# Reading a nanobody interface on Cas2, one mutant at a time

Cas2 is a small CRISPR-associated protein that helps microbes store fragments of invading DNA as immune memory. The target here is an archaeal Cas2, possibly just one domain of it. The site combines a helical face bearing arginines and a tyrosine, neighboring strands with aromatic side chains, and a loop near the end of the chain.

Target sequence: MRLAITYDVSDDGNRRQVYQTLQRYGAWRQFSVFEVDITKAERVELENELEAKIEPNDGDRVRIYRLCKACQDKTTNLGMEPPDEQSNVL

Starting nanobody: QVQLVESGGGMVQPGGSLRLSCAASGFTLSDSFASWVRRAPGKGPEWVSTIGVDDNRTNYADSVKGRFTISRDNAKNTLYLQMNSLKPEDTALYYCAALEVDKNTVHWGQGTQVTVSS

Folding the sequences together gives this model.
Amino acid sequence: MRLAITYDVSDDGNRRQVYQTLQRYGAWRQFSVFEVDITKAERVELENELEAKIEPNDGDRVRIYRLCKACQDKTTNLGMEPPDEQSNVL
Amino acid sequence: QVQLVESGGGMVQPGGSLRLSCAASGFTLSDSFASWVRRAPGKGPEWVSTIGVDDNRTNYADSVKGRFTISRDNAKNTLYLQMNSLKPEDTALYYCAALEVDKNTVHWGQGTQVTVSS
Repeated sequence: MRLAITYDVSDDGNRRQVYQTLQRYGAWRQFSVFEVDITKAERVELENELEAKIEPNDGDRVRIYRLCKACQDKTTNLGMEPPDEQSNVL
Repeated sequence: QVQLVESGGGMVQPGGSLRLSCAASGFTLSDSFASWVRRAPGKGPEWVSTIGVDDNRTNYADSVKGRFTISRDNAKNTLYLQMNSLKPEDTALYYCAALEVDKNTVHWGQGTQVTVSS
């Protein structure tokens, strides 16, 4: 099954462990987003591992979206201009 | 100053090969997730490949799997994309991107053009 996994983890140590967990299952796609293509059993393992690595009392959040097979080709990608470090300062 | 600089683009015939490079400065690429992303004319960005942190796990888009190889040379602080069996649909501006894990910061390059035509 294809999953899009979004996360918000503030502690550097916990965030590194979340990255180390997610890369075992799939690929970093953009800031705060991984995509994985895994089995139902692997999803249960992934959810358990992520739960152990986050601290909800610190505001940590993980959200998992399942992409149905028919919906995967309907994803729209926008943007991808390199950020202009000076353009938004003013 | 942090920079990512892509090179190695150019014109090539279908079935040909190119190797793209992305030289990083101002941060350590070995402790970064690193990706290639491409933008074809008139289209949105398309993720191509990612190399992971620590164990160098690699992932590829289905459209390039078996033809493209992502790699990283930590001594040179440089990311590579070996592109084989190139097709006209591979024509795009290719960017490298990196998530610097310790700073939780994404860096982008300026892109290198790849053109595959007869």

Every structure and binding outcome here is a prediction from a modeled interface, not a measurement. Each mutant is compared with the parent sequence, meaning the best design up to that point. Numbering runs sequentially along each chain and follows no antibody scheme. CDR1, CDR2 and CDR3 are the nanobody's variable loops, and the framework supports them.

## The aromatic patch and its rim

The first mutant combines F33V in CDR1 with R57K in CDR2, and it is predicted to diminish binding sharply. In the parent sequence, binder F33 nestles among target Y19, Q23, W28 and F34, while binder R57 rests against target R24. The mutant has no reliable modeled placement. Valine probably cannot fill the space left by the ring, though the lysine may share the responsibility.

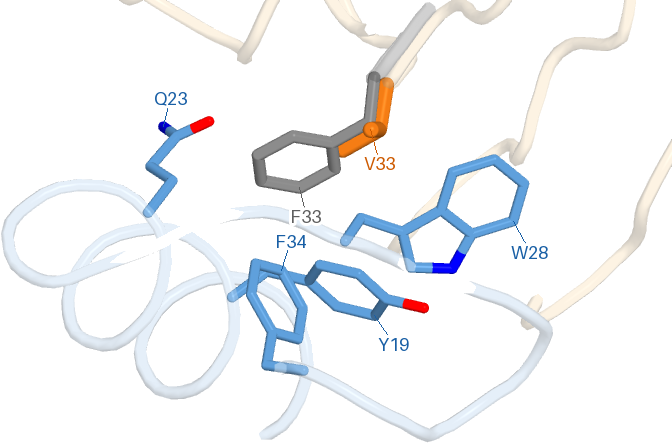
F33V beside target Y19, Q23, W28 and F34, with the old side chain in gray, the new one in orange and target residues in blue. Throughout, dashed lines are the polar contacts of just the one model drawn; the description keeps to bonds found in a majority of the models.

Putting A97W and V106W into CDR3 is predicted to be very damaging. Both original side chains lie against target W28, and binder V106 also meets target F31. No convincing complex emerges with the tryptophans. They offer more hydrophobic surface, but together they may overcrowd a patch that smaller residues already cover.

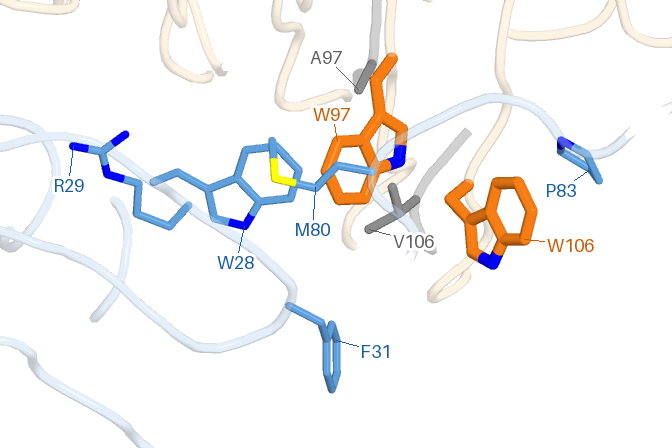
A97W and V106W with target W28, R29, F31 and M80.

R57V in CDR2 and N104D in CDR3 are together predicted to diminish binding greatly. Binder N104 hydrogen-bonds to target R15 and Y19 and leans on F31, while binder R57 touches target R24. Aspartate might seem a natural partner for an arginine, but it lacks the amide that lets asparagine donate hydrogen bonds. That could matter, although without a dependable structure the effects of the two mutations cannot be told apart.

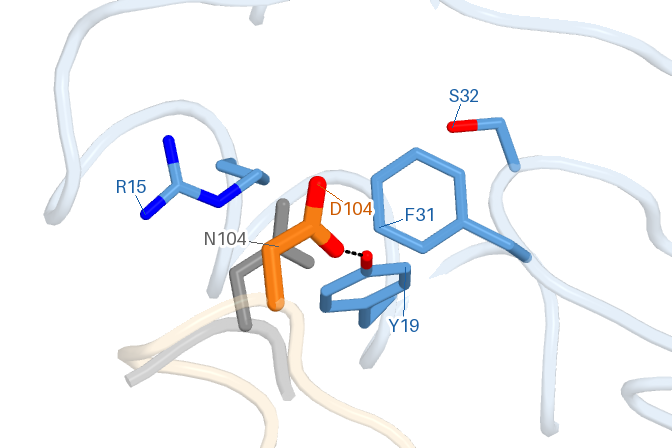
N104D with target R15, Y19, F31 and S32.

## CDR1, CDR2 and the flanks of target W28

The CDR2 pair D55R and R57W is predicted to be severely damaging. Binder D55 only grazes target Q23, and binder R57 lies along target R24. The model cannot place this mutant with confidence. Reversing a charge near an arginine-bearing helix could be unfavorable, as could the bulk of tryptophan.

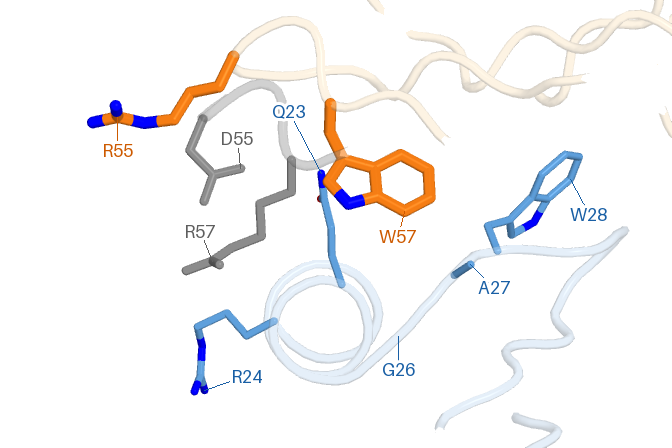
D55R and R57W near target Q23, R24, G26 and A27.

With D31N in CDR1 and N59L in CDR2, predicted binding falls steeply. In the parent sequence, binder D31 forms a salt bridge with target R16, and binder N59 hydrogen-bonds to the backbone of target G26 while touching A27. The new contacts are uncertain, but asparagine has no charge for the bridge and leucine has no polar group for the hydrogen bond. Either loss could contribute.

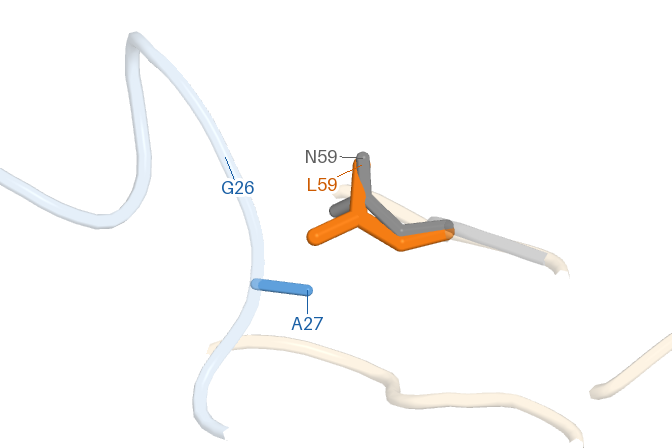
N59L beside target G26 and A27, with the mutant laid onto the parent sequence's pose.

D54P, a single mutation in CDR2, is predicted to diminish binding dramatically. Binder D54 merely brushes target R16 and Q20, so its contacts do not explain why the mutant lacks a credible bound arrangement. Proline restricts the backbone and removes its amide hydrogen, which may distort the loop.

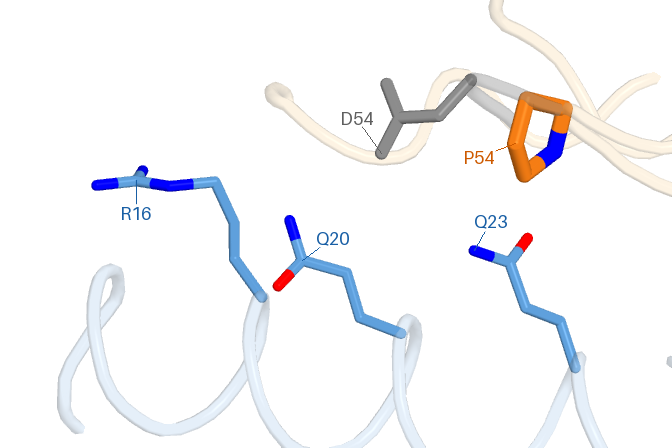
D54P with target R16, Q20 and Q23.

Combining S35F in CDR1 with A97Y in CDR3 is predicted to be highly damaging. The binder's original serine and alanine both fit against target W28, and the mutant yields no trustworthy complex. Adding two rings beside the same tryptophan plausibly asks for more room than there is.

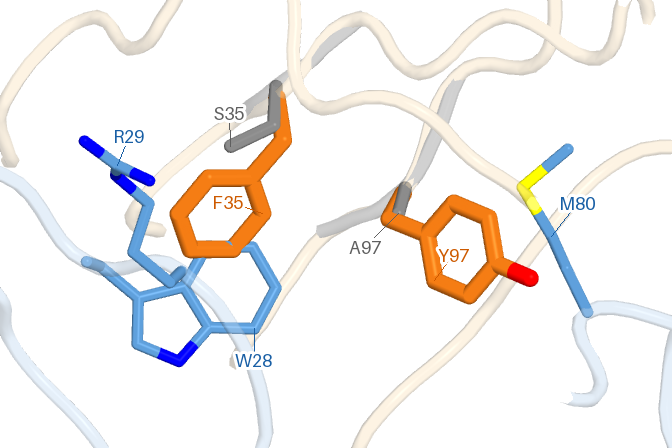
S35F and A97Y laid onto the parent sequence's pose, with target W28, R29 and M80.

T28S in CDR1 together with R57I in CDR2 is predicted to boost binding. Binder position 28 makes no lasting contact before or after. I57 keeps the contact with target R24 and adds one with Q23, while framework R39 gains a salt bridge to target E81. Isoleucine may suit the nonpolar stems of Q23 and R24 without setting one positive charge beside another, but its contribution is not isolated. Both mutations enter the parent sequence.

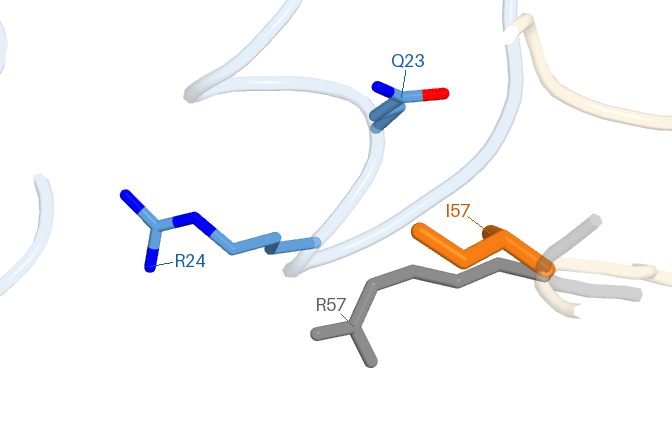
R57I with target Q23 and R24.

S35G in CDR1 plus L99R in CDR3 is predicted to diminish binding heavily. Binder S35 touches target W28, and binder L99 sits against target Y19 and W28. The mutant's position on Cas2 is unresolved. Glycine removes a small supporting side chain, and arginine brings a charge into an aromatic patch where it would probably be costly to bury.

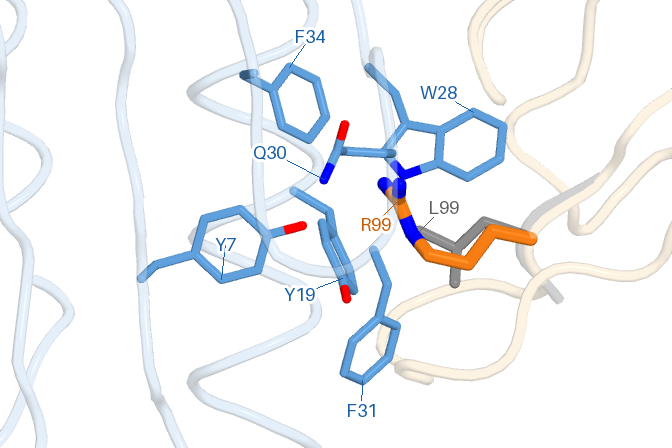
L99R laid onto the parent sequence's pose, among target Y19, W28, F31 and F34.

## Along the target helix from R16 to Q23

V53Q in CDR2 is predicted to be tolerated, leaving binding about the same. Binder V53 hydrogen-bonds to target Q23 through its backbone. Glutamine keeps that bond and adds side-chain hydrogen bonds to target Q20 and Q23, while binder T50 gains contact with target W28. The new bonds may only repay the cost of taking polar groups out of water. The parent sequence keeps its valine.

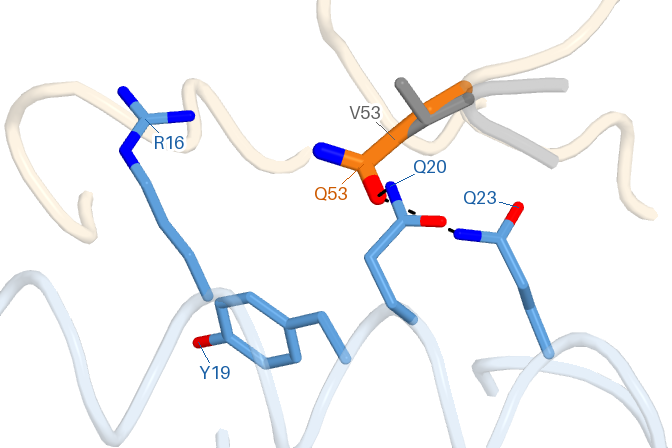
V53Q with target R16, Y19, Q20 and Q23.

The mutant carrying V53I in CDR2 and D102L in CDR3 is predicted to be advantageous. I53 preserves the backbone hydrogen bond to target Q23, whereas L102 gives up a salt bridge with target R16 and finds no stable partner. These contacts do not explain the gain, though isoleucine may fill the space by the helix a little better. Both mutations are carried forward.

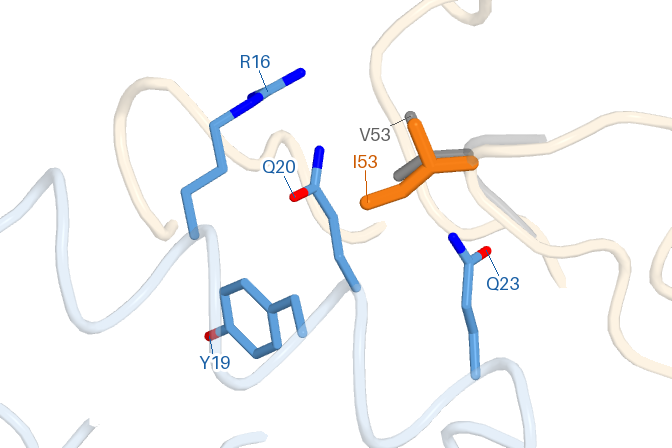
V53I with target R16, Y19, Q20 and Q23.

On its own, F33L in CDR1 is predicted to diminish binding. Leucine still reaches target Y19, W28 and F34 but no longer touches Q23. The backbone hydrogen bond that binder D54 makes to Q23 in the parent sequence also disappears, although binder L99 picks up target F31. The broader phenyl ring seems to span this pocket better, and F33 stays.

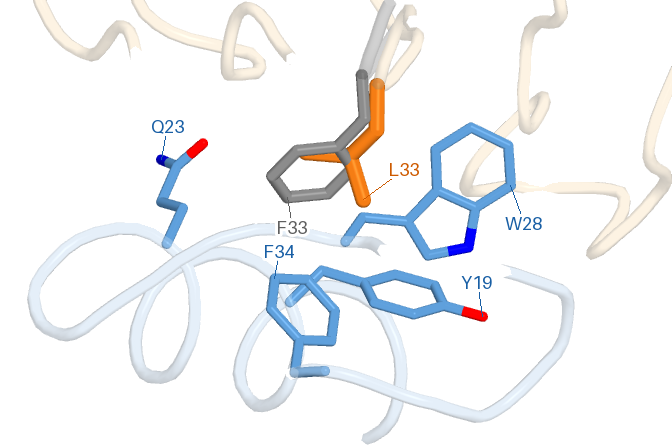
F33L among target Y19, Q23, W28 and F34.

L102D, which returns aspartate to CDR3, is predicted to boost binding. Where leucine has no consistent contact, D102 restores the salt bridge with target R16, though binder V101 loses its contact with that arginine. This single mutation supports an acidic side chain here and suggests that V53I accounts for the earlier paired gain. D102 joins the parent sequence.

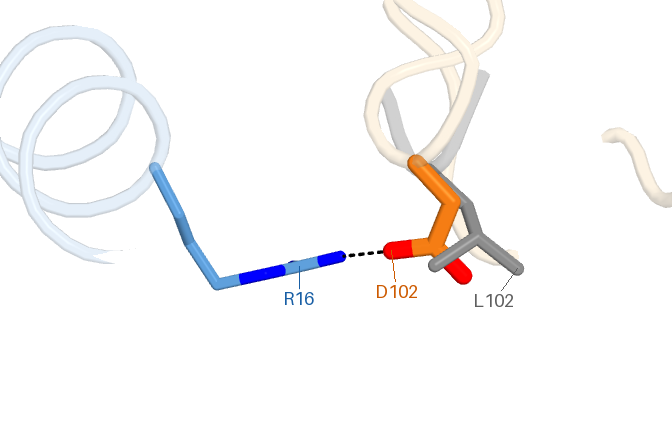
L102D beside target R16.

## Around target Y19, Q23 and W28

F33Y in CDR1 with L99F in CDR3 is predicted to be strongly damaging. Binder F33 and L99 both press on target Y19 and W28, and the model finds no secure fit once both are enlarged. An added hydroxyl at one position and a rigid ring at the other may be too much for a closely fitted core.

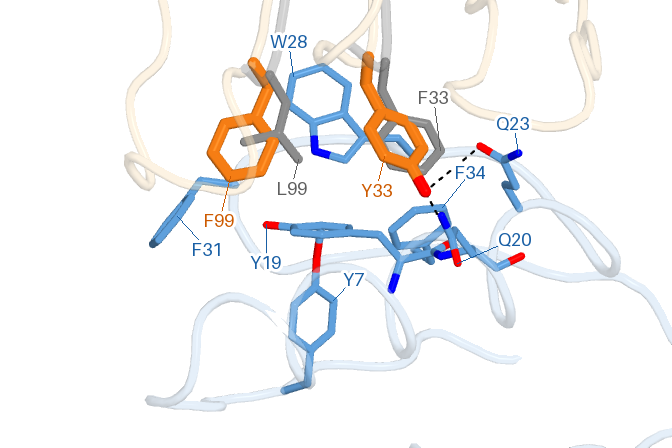
F33Y and L99F with target Y19, Q23, W28, F31 and F34.

The CDR2 mutation I57L is predicted to be tolerated, with essentially no change in binding. In the current parent sequence, I57 touches target Q23, and leucine reaches both Q23 and R24. Binder R39 also gains a hydrogen bond to the backbone of target M80, and binder N59 settles against target G26. Either aliphatic shape appears to serve, and isoleucine is retained.

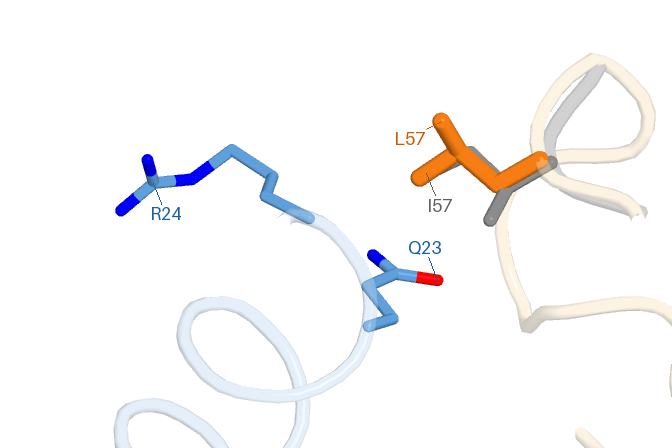
I57L with target Q23 and R24.

Pairing F33L with I57V is predicted to diminish binding substantially. Binder L33 again loses target Q23, as does the backbone of binder D54, while V57 keeps its contact with that glutamine. New contacts from binder Y95, L99 and V101 to target P82, F31 and R16, respectively, do not compensate. The drop exceeds that of F33L alone, perhaps because both side chains beside Q23 shrink, but the two parent sequences also differ at position 102.

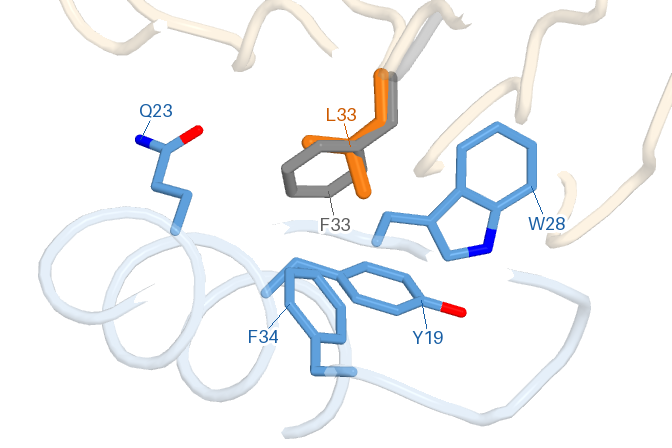
F33L in the double mutant, with target Y19, Q23, W28 and F34.

L99E alone is predicted to be very damaging. The CDR3 leucine normally covers target Y19 and W28, and with glutamate no well-defined complex is obtained. Burying a carboxylate against those rings is probably unfavorable. Together with the mutants containing arginine or phenylalanine here, this suggests a need for both nonpolar character and the appropriate shape.

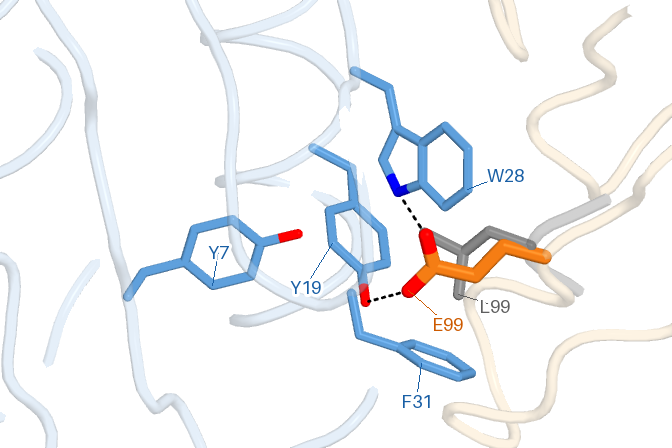
L99E among target Y7, Y19, W28 and F31.

The adjacent CDR3 mutations A97Y and A98L are predicted to diminish binding. Y97 keeps alanine's contact with target W28 and extends to Q30 and M80, while binder position 98 only skims W28 in either form. Some contacts appear elsewhere, including binder P45 to target N77 and binder Y95 to target P82. However, binder S35 loses target W28, binder V37 loses target M80, and binder R39 loses its hydrogen bond to target G79. Tyrosine can apparently fit here, but perhaps only by displacing its neighbors.

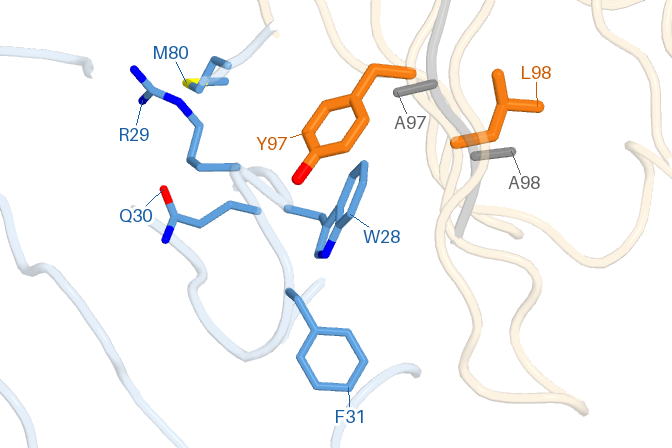
A97Y and A98L with target W28, Q30 and M80.

D31W in CDR1 alongside D54H in CDR2 is predicted to be severely damaging. Binder D31 pairs with target R16, and the backbone of binder D54 bonds to target Q23. The mutant's placement is too uncertain to interpret. Replacing both acids with rings removes negative charge near R16 and may also crowd the helix.

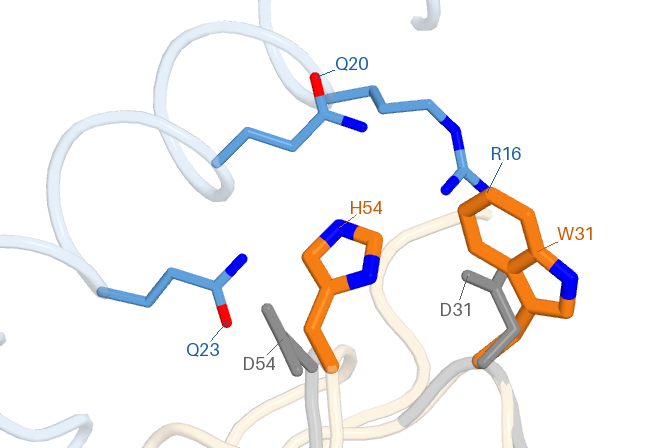
D31W and D54H laid onto the parent sequence's pose, with target R16, Q20 and Q23.

## The whole interface

The best design in the series carries T28S, V53I and R57I, with D102 as it is at the start. It is predicted to bind far better than the starting nanobody, and its interface is modeled with moderate confidence.

Final sequence: QVQLVESGGGMVQPGGSLRLSCAASGFSLSDSFASWVRRAPGKGPEWVSTIGIDDNITNYADSVKGRFTISRDNAKNTLYLQMNSLKPEDTALYYCAALEVDKNTVHWGQGTQVTVSS

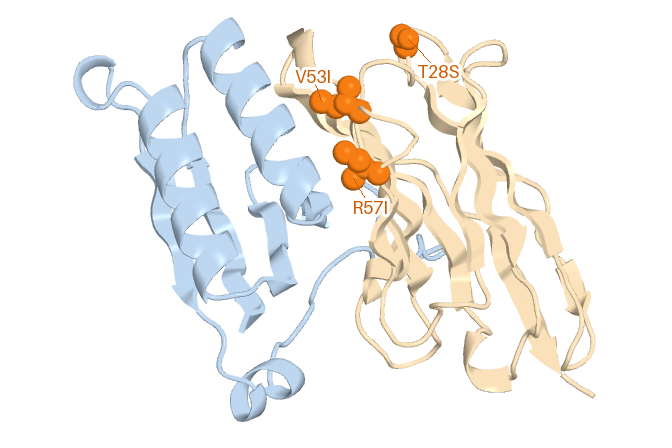
The final complex, with Cas2 in pale blue, the nanobody in pale orange and side chains that differ from the start as orange spheres.

The predictions favor a closely fitted nonpolar core over target Y19 and W28, with phenylalanine at binder position 33, leucine at 99, and compact residues at 35, 97 and 106. Beside target Q23, they favor isoleucine at binder position 53 and isoleucine or leucine at 57, with the CDR2 backbone available for hydrogen bonding.

Around that core, the favored design sets binder D31 and D102 against target R16, with the clearest evidence for D102. Binder N59 and N104 supply hydrogen bonds to target G26 and Y19. Framework V37, R39, P45, Y95 and W108 hold the target loop around M80, although no mutant tests them.

The predictions argue against a charge at binder position 99, a smaller side chain at 33, proline at 54, and pairs of bulky substitutions around target W28. Extra contacts alone do not ensure better predicted binding, and the favored designs keep the aromatic core intact while adjusting its rim.